# Reading an antibody interface with a Sel1 repeat protein

The target is a Sel1 repeat family protein from Sphingomonadales: MNPAKAEALYLRALKIREDRRGGLWLPIMWHLALRRHADAMIELADWLSHDNRLDAFGRCADAFSAAGLYRRAFRAGDARAAQHLAMSCFNRNDMAGYRHWLKLGAKAGDPEAVTELSYFETRLPHGAARAIGRARPRQKRDWV

The starting binder is an antibody Fv: VH: EVQLQQSGAELVKPGASVKLSCTASGFTFTNSDIHWVKQRPEQGLEWIGRINPYNGNTKYDPKFQGKATITADTSSNTAYLQLSSLTSEDTAVYYCARGKSLDYWGQGTTLTVSS VL: DIVLTQSQKFMSTSVGDRVSVTCKASQNVRYRLAWYQQKPGQSPKALIYSGVLRYSGVPDRFTGSGSGTDFTLTISNVQSEDLAEYFCQQSNSLPYTFGGGTKLEIK

Here is the predicted structure of the unmutated complex.
Amino acid sequence: MNPAKAEALYLRALKIREDRRGGLWLPIMWHLALRRHADAMIELADWLSHDNRLDAFGRCADAFSAAGLYRRAFRAGDARAAQHLAMSCFNRNDMAGYRHWLKLGAKAGDPEAVTELSYFETRLPHGAARAIGRARPRQKRDWV
Amino acid sequence: EVQLQQSGAELVKPGASVKLSCTASGFTFTNSDIHWVKQRPEQGLEWIGRINPYNGNTKYDPKFQGKATITADTSSNTAYLQLSSLTSEDTAVYYCARGKSLDYWGQGTTLTVSS
Amino acid sequence: DIVLTQSQKFMSTSVGDRVSVTCKASQNVRYRLAWYQQKPGQSPKALIYSGVLRYSGVPDRFTGSGSGTDFTLTISNVQSEDLAEYFCQQSNSLPYTFGGGTKLEIK
């Protein structure tokens, strides 16, 4: 699909949703998501996990679940998608998985993931950090 | 039609805590995130965090973790912002806003922290 | 955090003119940028979402353009009631961040 046409369809779907025209925006978003449009994948994953009340985050292996869509968006270059996967781990009390997805998001360039990872690692008691494999905080030195 | 009605101005002493409220009407409360935003003249607008009233899930700017607590009561369609261990840096106007796009804002609540 | 820079803090114009308020993001925010109007003594009012889309009820003289890192809010045929401060805001990454604002003065 022509990138300019894909962006026009995406913006049209957002407008339809904002104007409260029911589900007409969903077919457009699925069309885009099936063609690896990362923002459309995020919009659908948000809707499935948050807005439509299905209350089913799902599993990454299910390409039509919120989890699957977030993972596909992450693979398509949307580093923010890792935050959603990290939050799922956090909500299940899987702190190692939480840290793992934050690290992946940070390596992919998500500045929120960098900040949240830093706060997570610096606020844990030393023994608890060792239990989940957290890297020890570096000794302070001047950074730009 | 859509309204976010915020609680009145607060004057509090340093070290205290305060709980600000934001009552929604004109839309289904559990269908939209509620955000809290701080405004100071010299520092502009700062996003504090958000809550999903449907499941209680919250996210905070790390700068406000430990300072701010966001809760929601679906029986009263009200979101709350609690600020603890108040200092003069907490003197500001606080807004609630709804949705992914922050498309509607409350009128603001002025908090003054003074000894 | 993604920094949004509005390089002009103050702008002065006359009724009927055309003005452009700019916002530069420190990172690619795609289309995830909004514009708000804040009149003196009032809370922010949403004008533009997704960089270019106007909310219902917002006059068509307000136009958003741009994507990625460079965004512009254009006000054509400026009216006296457009006296306000204008802020951009990104929702691409948490924490959400705001531009420093541009105060528009009407002569």

The site is largely helical. It includes a hydrophobic patch (Tyr10, Leu11, Leu14), acidic residues such as Glu7, Glu18, Asp39, Glu43 and Asp46, and basic ones such as Arg20 and Arg80.

Antibody residues are always marked heavy or light, and all others belong to the target. Numbering runs sequentially along each chain. All structures and binding effects here are computed, and none has been measured. Each design is compared with the current lead, initially the starting antibody.

## Design 1

What follows from swapping light arginine 30 to asparagine and light serine 50 to tryptophan?

Prediction: The modelled interaction gets much weaker, with no reliable pose. Asparagine cannot keep light Arg30's salt bridge to Asp39, and tryptophan may crowd Leu11 and Leu14, which serine only grazes. Either swap could be responsible.

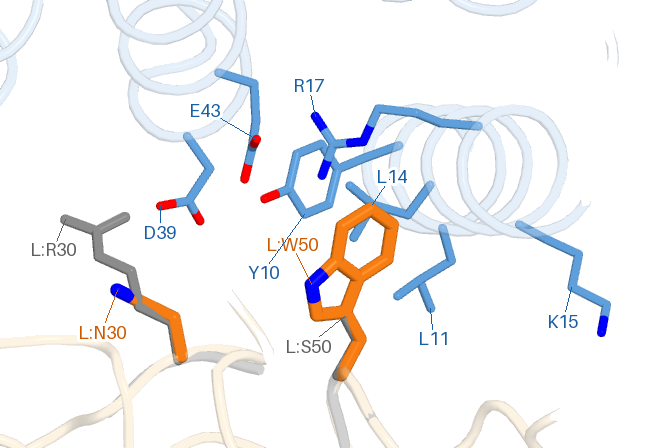
Light arginine 30 to asparagine and light serine 50 to tryptophan, overlaid near Leu11, Leu14 and Asp39, with old side chains gray, new ones orange and target residues blue. The close-ups each come from a single predicted structure, whose polar contacts are dashed; some don't hold up in repeat predictions, and the text doesn't count them.

## Design 2

How about light arginine 30 to histidine with light serine 50 to phenylalanine?

Prediction: This pair underperforms badly in silico and cannot be placed with confidence. Mostly neutral histidine is probably a poor partner for Asp39, while another bulky ring must fit beside the target's leucines.

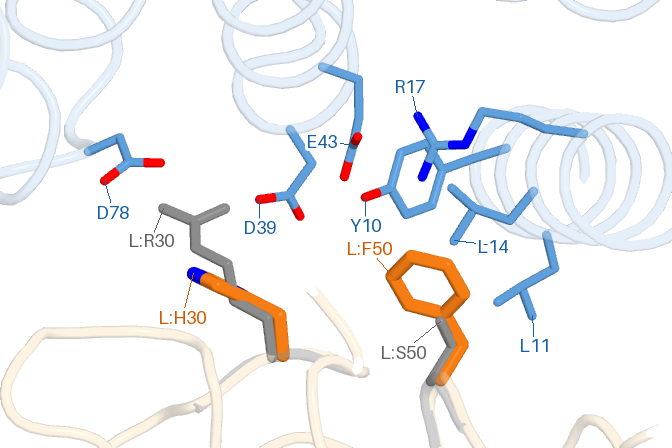
Light arginine 30 to histidine and light serine 50 to phenylalanine, overlaid near Leu11, Leu14 and Asp39.

## Design 3

What do heavy arginine 98 to glycine and light arginine 32 to lysine do together?

Prediction: They are predicted to diminish binding, and the pose is uncertain. Glycine removes a positive charge near Arg20 but may loosen its loop. Lysine keeps the charge that paired with Asp39, though with less reach.

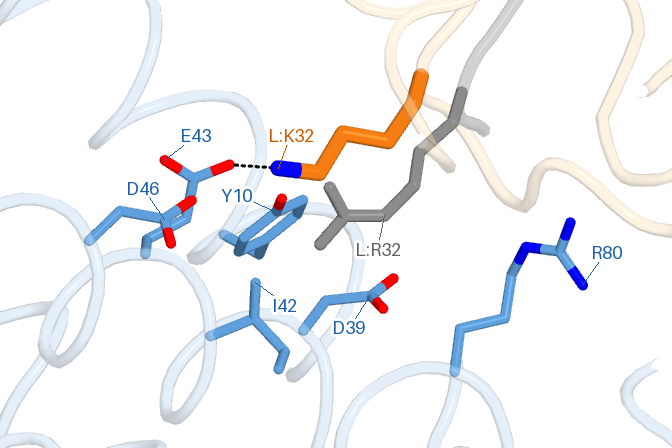
Light arginine 32 to lysine, with Asp39, Glu43, Asp46 and Arg80.

## Design 4

How does light tyrosine 55 to alanine fare?

Prediction: It is expected to be a far weaker binder, and no dependable pose emerges. The tyrosine ring rests against Glu18, and alanine is probably too short to replace that contact.

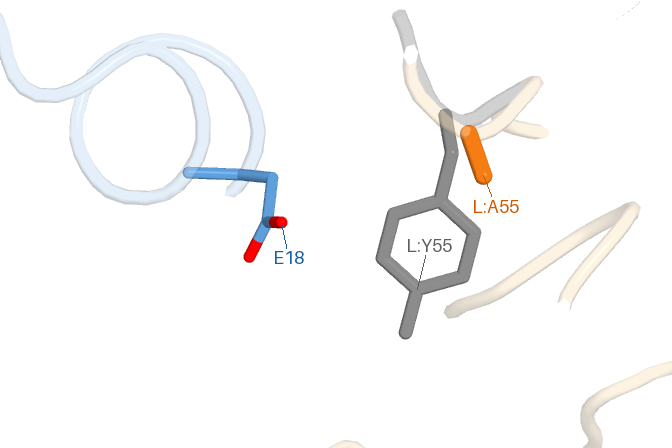
Light tyrosine 55 to alanine, overlaid beside Glu18.

## Design 5

What happens with light serine 50 to methionine alone?

Prediction: It comes out far behind in the prediction, without a settled pose. Even a flexible hydrophobic chain seems not to fit beside Leu11 and Leu14. Limited room would also be consistent with Designs 1 and 2.

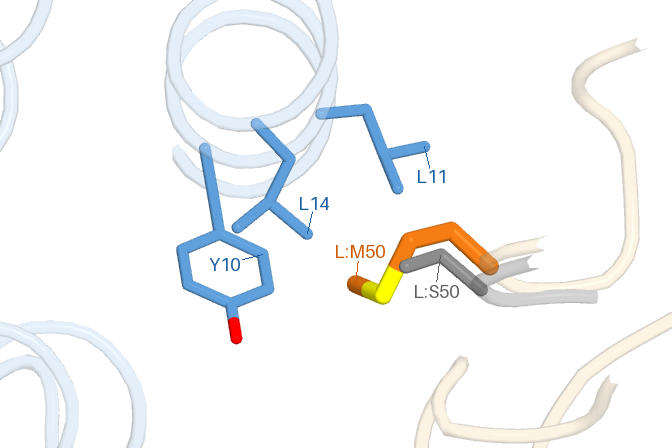
Light serine 50 to methionine, overlaid near Tyr10, Leu11 and Leu14.

## Design 6

What is the effect of light tyrosine 49 to valine plus light leucine 53 to alanine?

Prediction: Modelled binding drops sharply, leaving the placement unclear. Light Tyr49 lies against Glu18 and light Leu53 against Leu11, so shortening both plausibly removes useful packing.

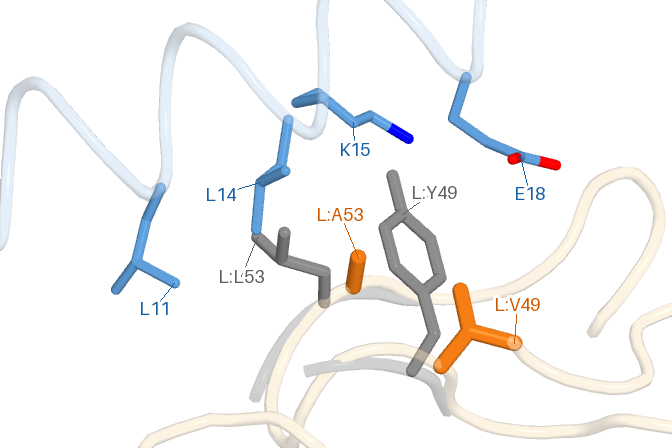
Light tyrosine 49 to valine and light leucine 53 to alanine, overlaid near Leu11 and Glu18.

## Design 7

Where does light valine 52 to proline leave the antibody?

Prediction: It is about level in silico, so the starting antibody remains the current lead. Proline, also compact and nonpolar, keeps the contact with Leu11. Light Arg32 loses its salt bridge to Asp39 at no evident net cost.

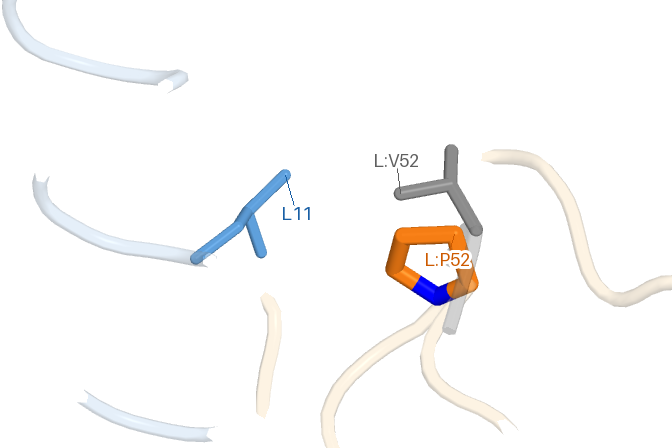
Light valine 52 to proline, beside Leu11.

## Design 8

What comes of light tyrosine 55 to arginine with light leucine 94 to tyrosine?

Prediction: The pair is predicted to boost binding, and this design becomes the current lead. Light Arg55 still lies along Glu18 and adds a salt bridge to it. Light Tyr94 meets Trp143, whereas leucine touched Glu112. The pose shifts, costing contacts that include heavy Lys100's bridge to Glu43. The new charge pair is a plausible contributor, but neither swap is tested alone.

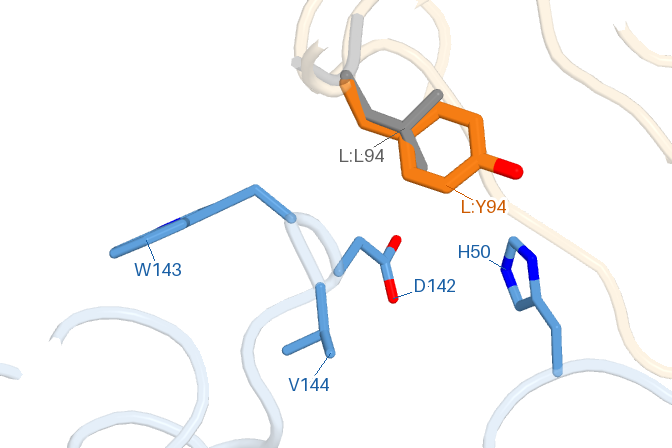
Light leucine 94 to tyrosine, overlaid near His50, Asp142 and Trp143.

## Design 9

How do heavy lysine 59 to isoleucine and light arginine 32 to lysine compare with the current lead?

Prediction: The design underperforms in silico. In a shifted pose, heavy Ile59 touches Met87 but cannot keep lysine's hydrogen bond to the Asp142 backbone. Light Lys32 trades arginine's bridges to Glu43 and Asp46 for Asp39 and a hydrogen bond to Tyr10, ending up near positive Arg80. Either exchange may be costly.

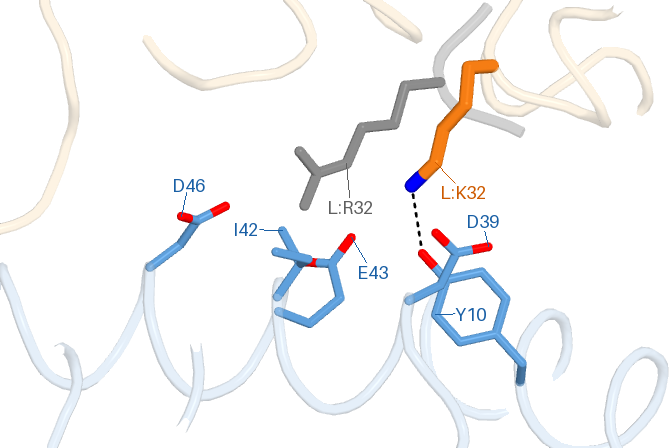
Light arginine 32 to lysine, with Tyr10, Asp39, Glu43 and Asp46.

## Design 10

What does heavy serine 32 to aspartate do?

Prediction: The modelled interaction gets stronger, and the swap is carried forward. A hydrogen bond to Arg20 becomes a salt bridge, which apparently outweighs the loss of heavy Lys100's bridge to Asp46.

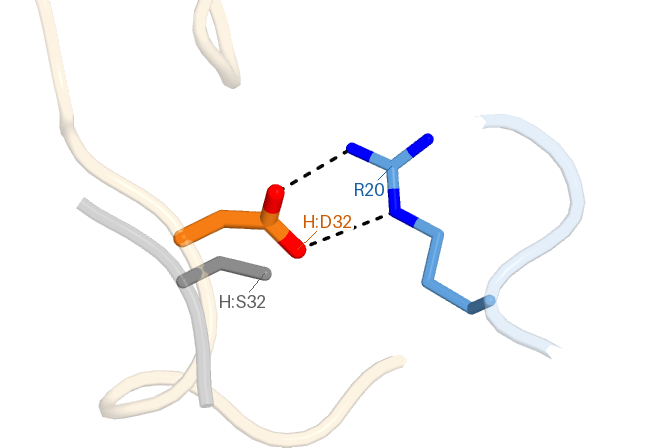
Heavy serine 32 to aspartate, beside Arg20.

## Design 11

How about heavy serine 101 to threonine with light tyrosine 31 to arginine?

Prediction: This design comes out ahead in the prediction and becomes the current lead. Threonine keeps the hydrogen bond to Glu18 and adds packing, plausibly through its extra methyl group. Light Arg31 turns a hydrogen bond to Glu7 into a salt bridge while still lying against Tyr10 and Leu11. Light Arg30 loses its packing with Asp39. Either swap, or both, may supply the gain.

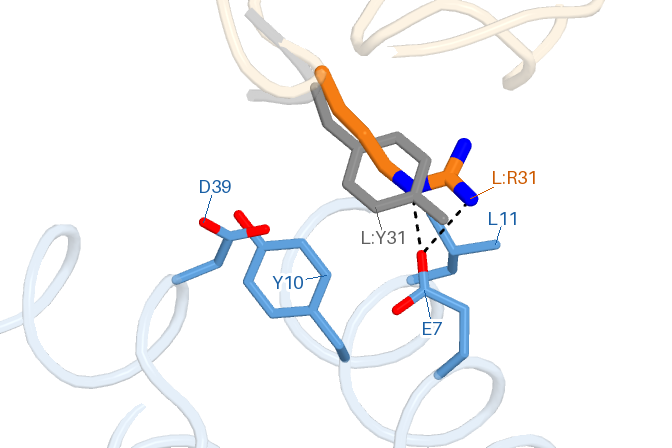
Light tyrosine 31 to arginine, with Glu7, Tyr10 and Leu11.

## Design 12

What follows from heavy arginine 98 to glutamine?

Prediction: A much weaker binder is expected. Despite their like charges, heavy Arg98 rests against Arg20, whereas glutamine makes no lasting target contact. The pose shifts and heavy Thr101 lets go of Glu18. Arginine's packing, or its support of the loop, seems to outweigh any repulsion.

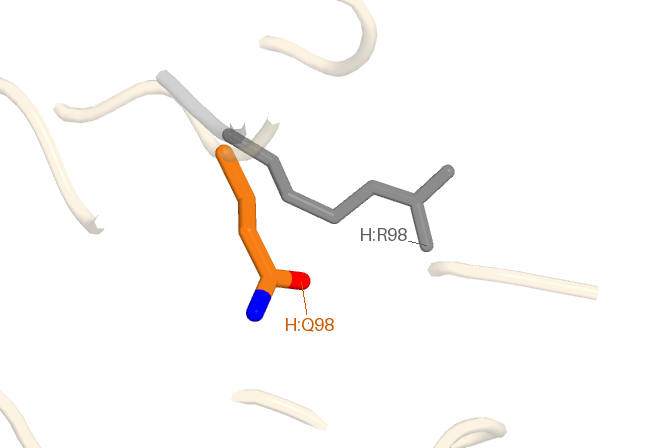
Heavy arginine 98 to glutamine in overlay, with no target residue near enough to draw.

## Design 13

What happens with heavy arginine 98 to histidine and light arginine 55 to leucine?

Prediction: Together they are predicted to diminish binding greatly. Histidine loses the Arg20 contact, and leucine touches Glu18 without pairing with its charge. As the antibody shifts, heavy Asp32 loses its bridge to Arg20, and new contacts between heavy Thr30 and Asp51 evidently fail to compensate.

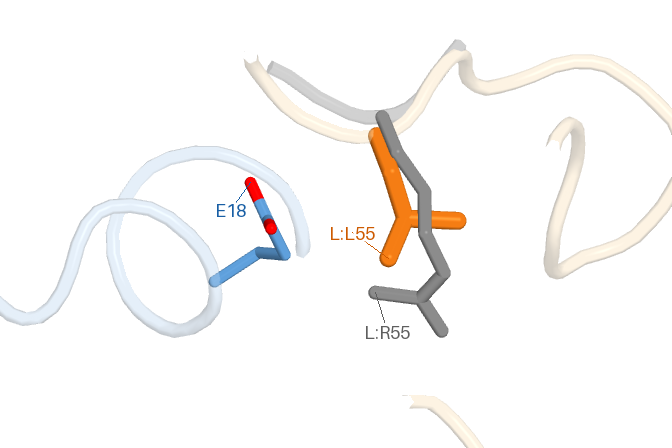
Light arginine 55 to leucine, overlaid beside Glu18.

## Design 14

How does the current lead respond to heavy aspartate 32 to serine?

Prediction: The modelled interaction gets far weaker. The Arg20 salt bridge disappears, serine finds no stable partner, and the antibody adopts a different pose. This reversal of Design 10 suggests that the charge pair helps hold the orientation.

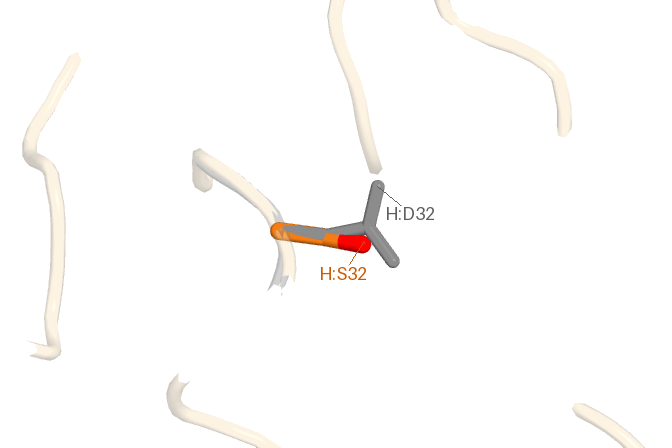
Heavy aspartate 32 to serine in overlay, with no target residue within drawing range.

## Design 15

What about heavy aspartate 32 to glutamate?

Prediction: Computed binding is essentially unchanged, and aspartate stays. Glutamate also bridges to Arg20, suggesting that charge matters more here than exact length.

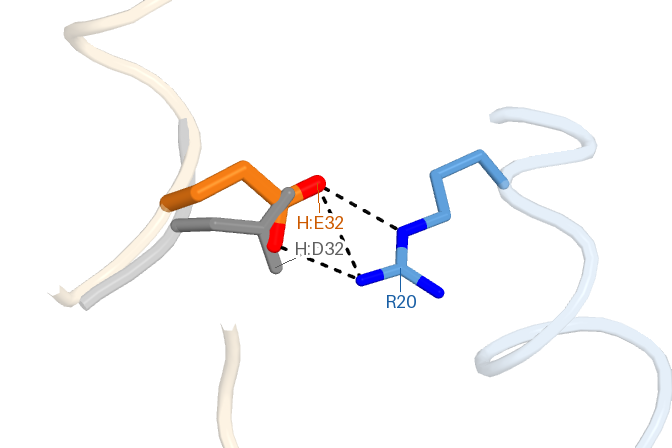
Heavy aspartate 32 to glutamate, beside Arg20.

## Design 16

What do heavy asparagine 57 to glutamate and light valine 52 to serine change?

Prediction: The design roughly ties in silico, and neither swap is kept. Heavy Glu57 puts a negative charge near Asp51, where asparagine packed, and light Ser52 only brushes Leu11. Both changes look unfavorable, so the contacts do not explain the tie.

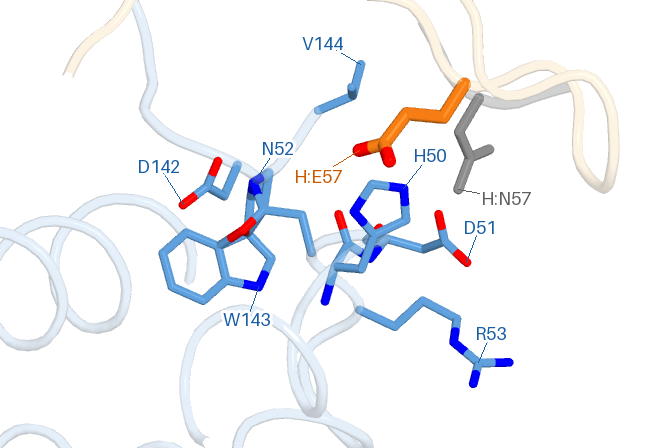
Heavy asparagine 57 to glutamate, with His50, Asp51 and Arg53.

## Design 17

How does light valine 52 to phenylalanine fare alongside light arginine 55 to glutamate?

Prediction: The pair falls far behind in the prediction, with no trustworthy pose. Glutamate would replace the salt bridge to Glu18 with repulsion, and phenylalanine may crowd Leu11. Their effects cannot be separated.

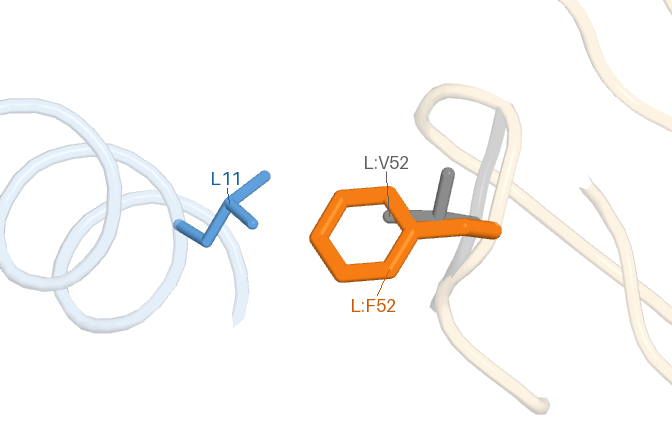
Light valine 52 to phenylalanine, overlaid beside Leu11.

## What this target wants

The overall best is Design 11, expected to be a far stronger binder than the start. It carries heavy Asp32 and heavy Thr101, with light Arg31, light Arg55 and light Tyr94.

Its sequence is: VH: EVQLQQSGAELVKPGASVKLSCTASGFTFTNDDIHWVKQRPEQGLEWIGRINPYNGNTKYDPKFQGKATITADTSSNTAYLQLSSLTSEDTAVYYCARGKTLDYWGQGTTLTVSS VL: DIVLTQSQKFMSTSVGDRVSVTCKASQNVRRRLAWYQQKPGQSPKALIYSGVLRRSGVPDRFTGSGSGTDFTLTISNVQSEDLAEYFCQQSNSYPYTFGGGTKLEIK

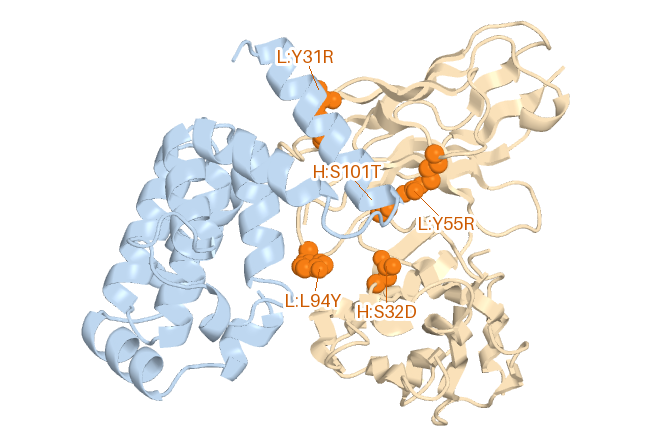
The whole final complex, with the target pale blue, the binder pale orange and side chains that differ from the start as orange spheres.

On the heavy chain, the predictions favor aspartate or glutamate at heavy 32 and arginine at heavy 98, both against Arg20. Single swaps support each choice.

They also favor long, positive side chains facing the target's acids: light Arg55 at Glu18, light Arg31 at Glu7, light Arg32 at Glu43 and Asp46, and light Arg30, which ends up at Asp78. Heavy Thr101 and light Tyr49 add packing around Glu18, while light Leu53 covers Leu11. These preferences come from paired swaps and are less certain. Light Tyr94 shows no steady contact in the final model.

The predictions argue against enlarging light Ser50, putting alanine or probably an acid at light 55, neutralizing heavy Asp32, or replacing heavy Arg98 merely because it sits near another positive charge.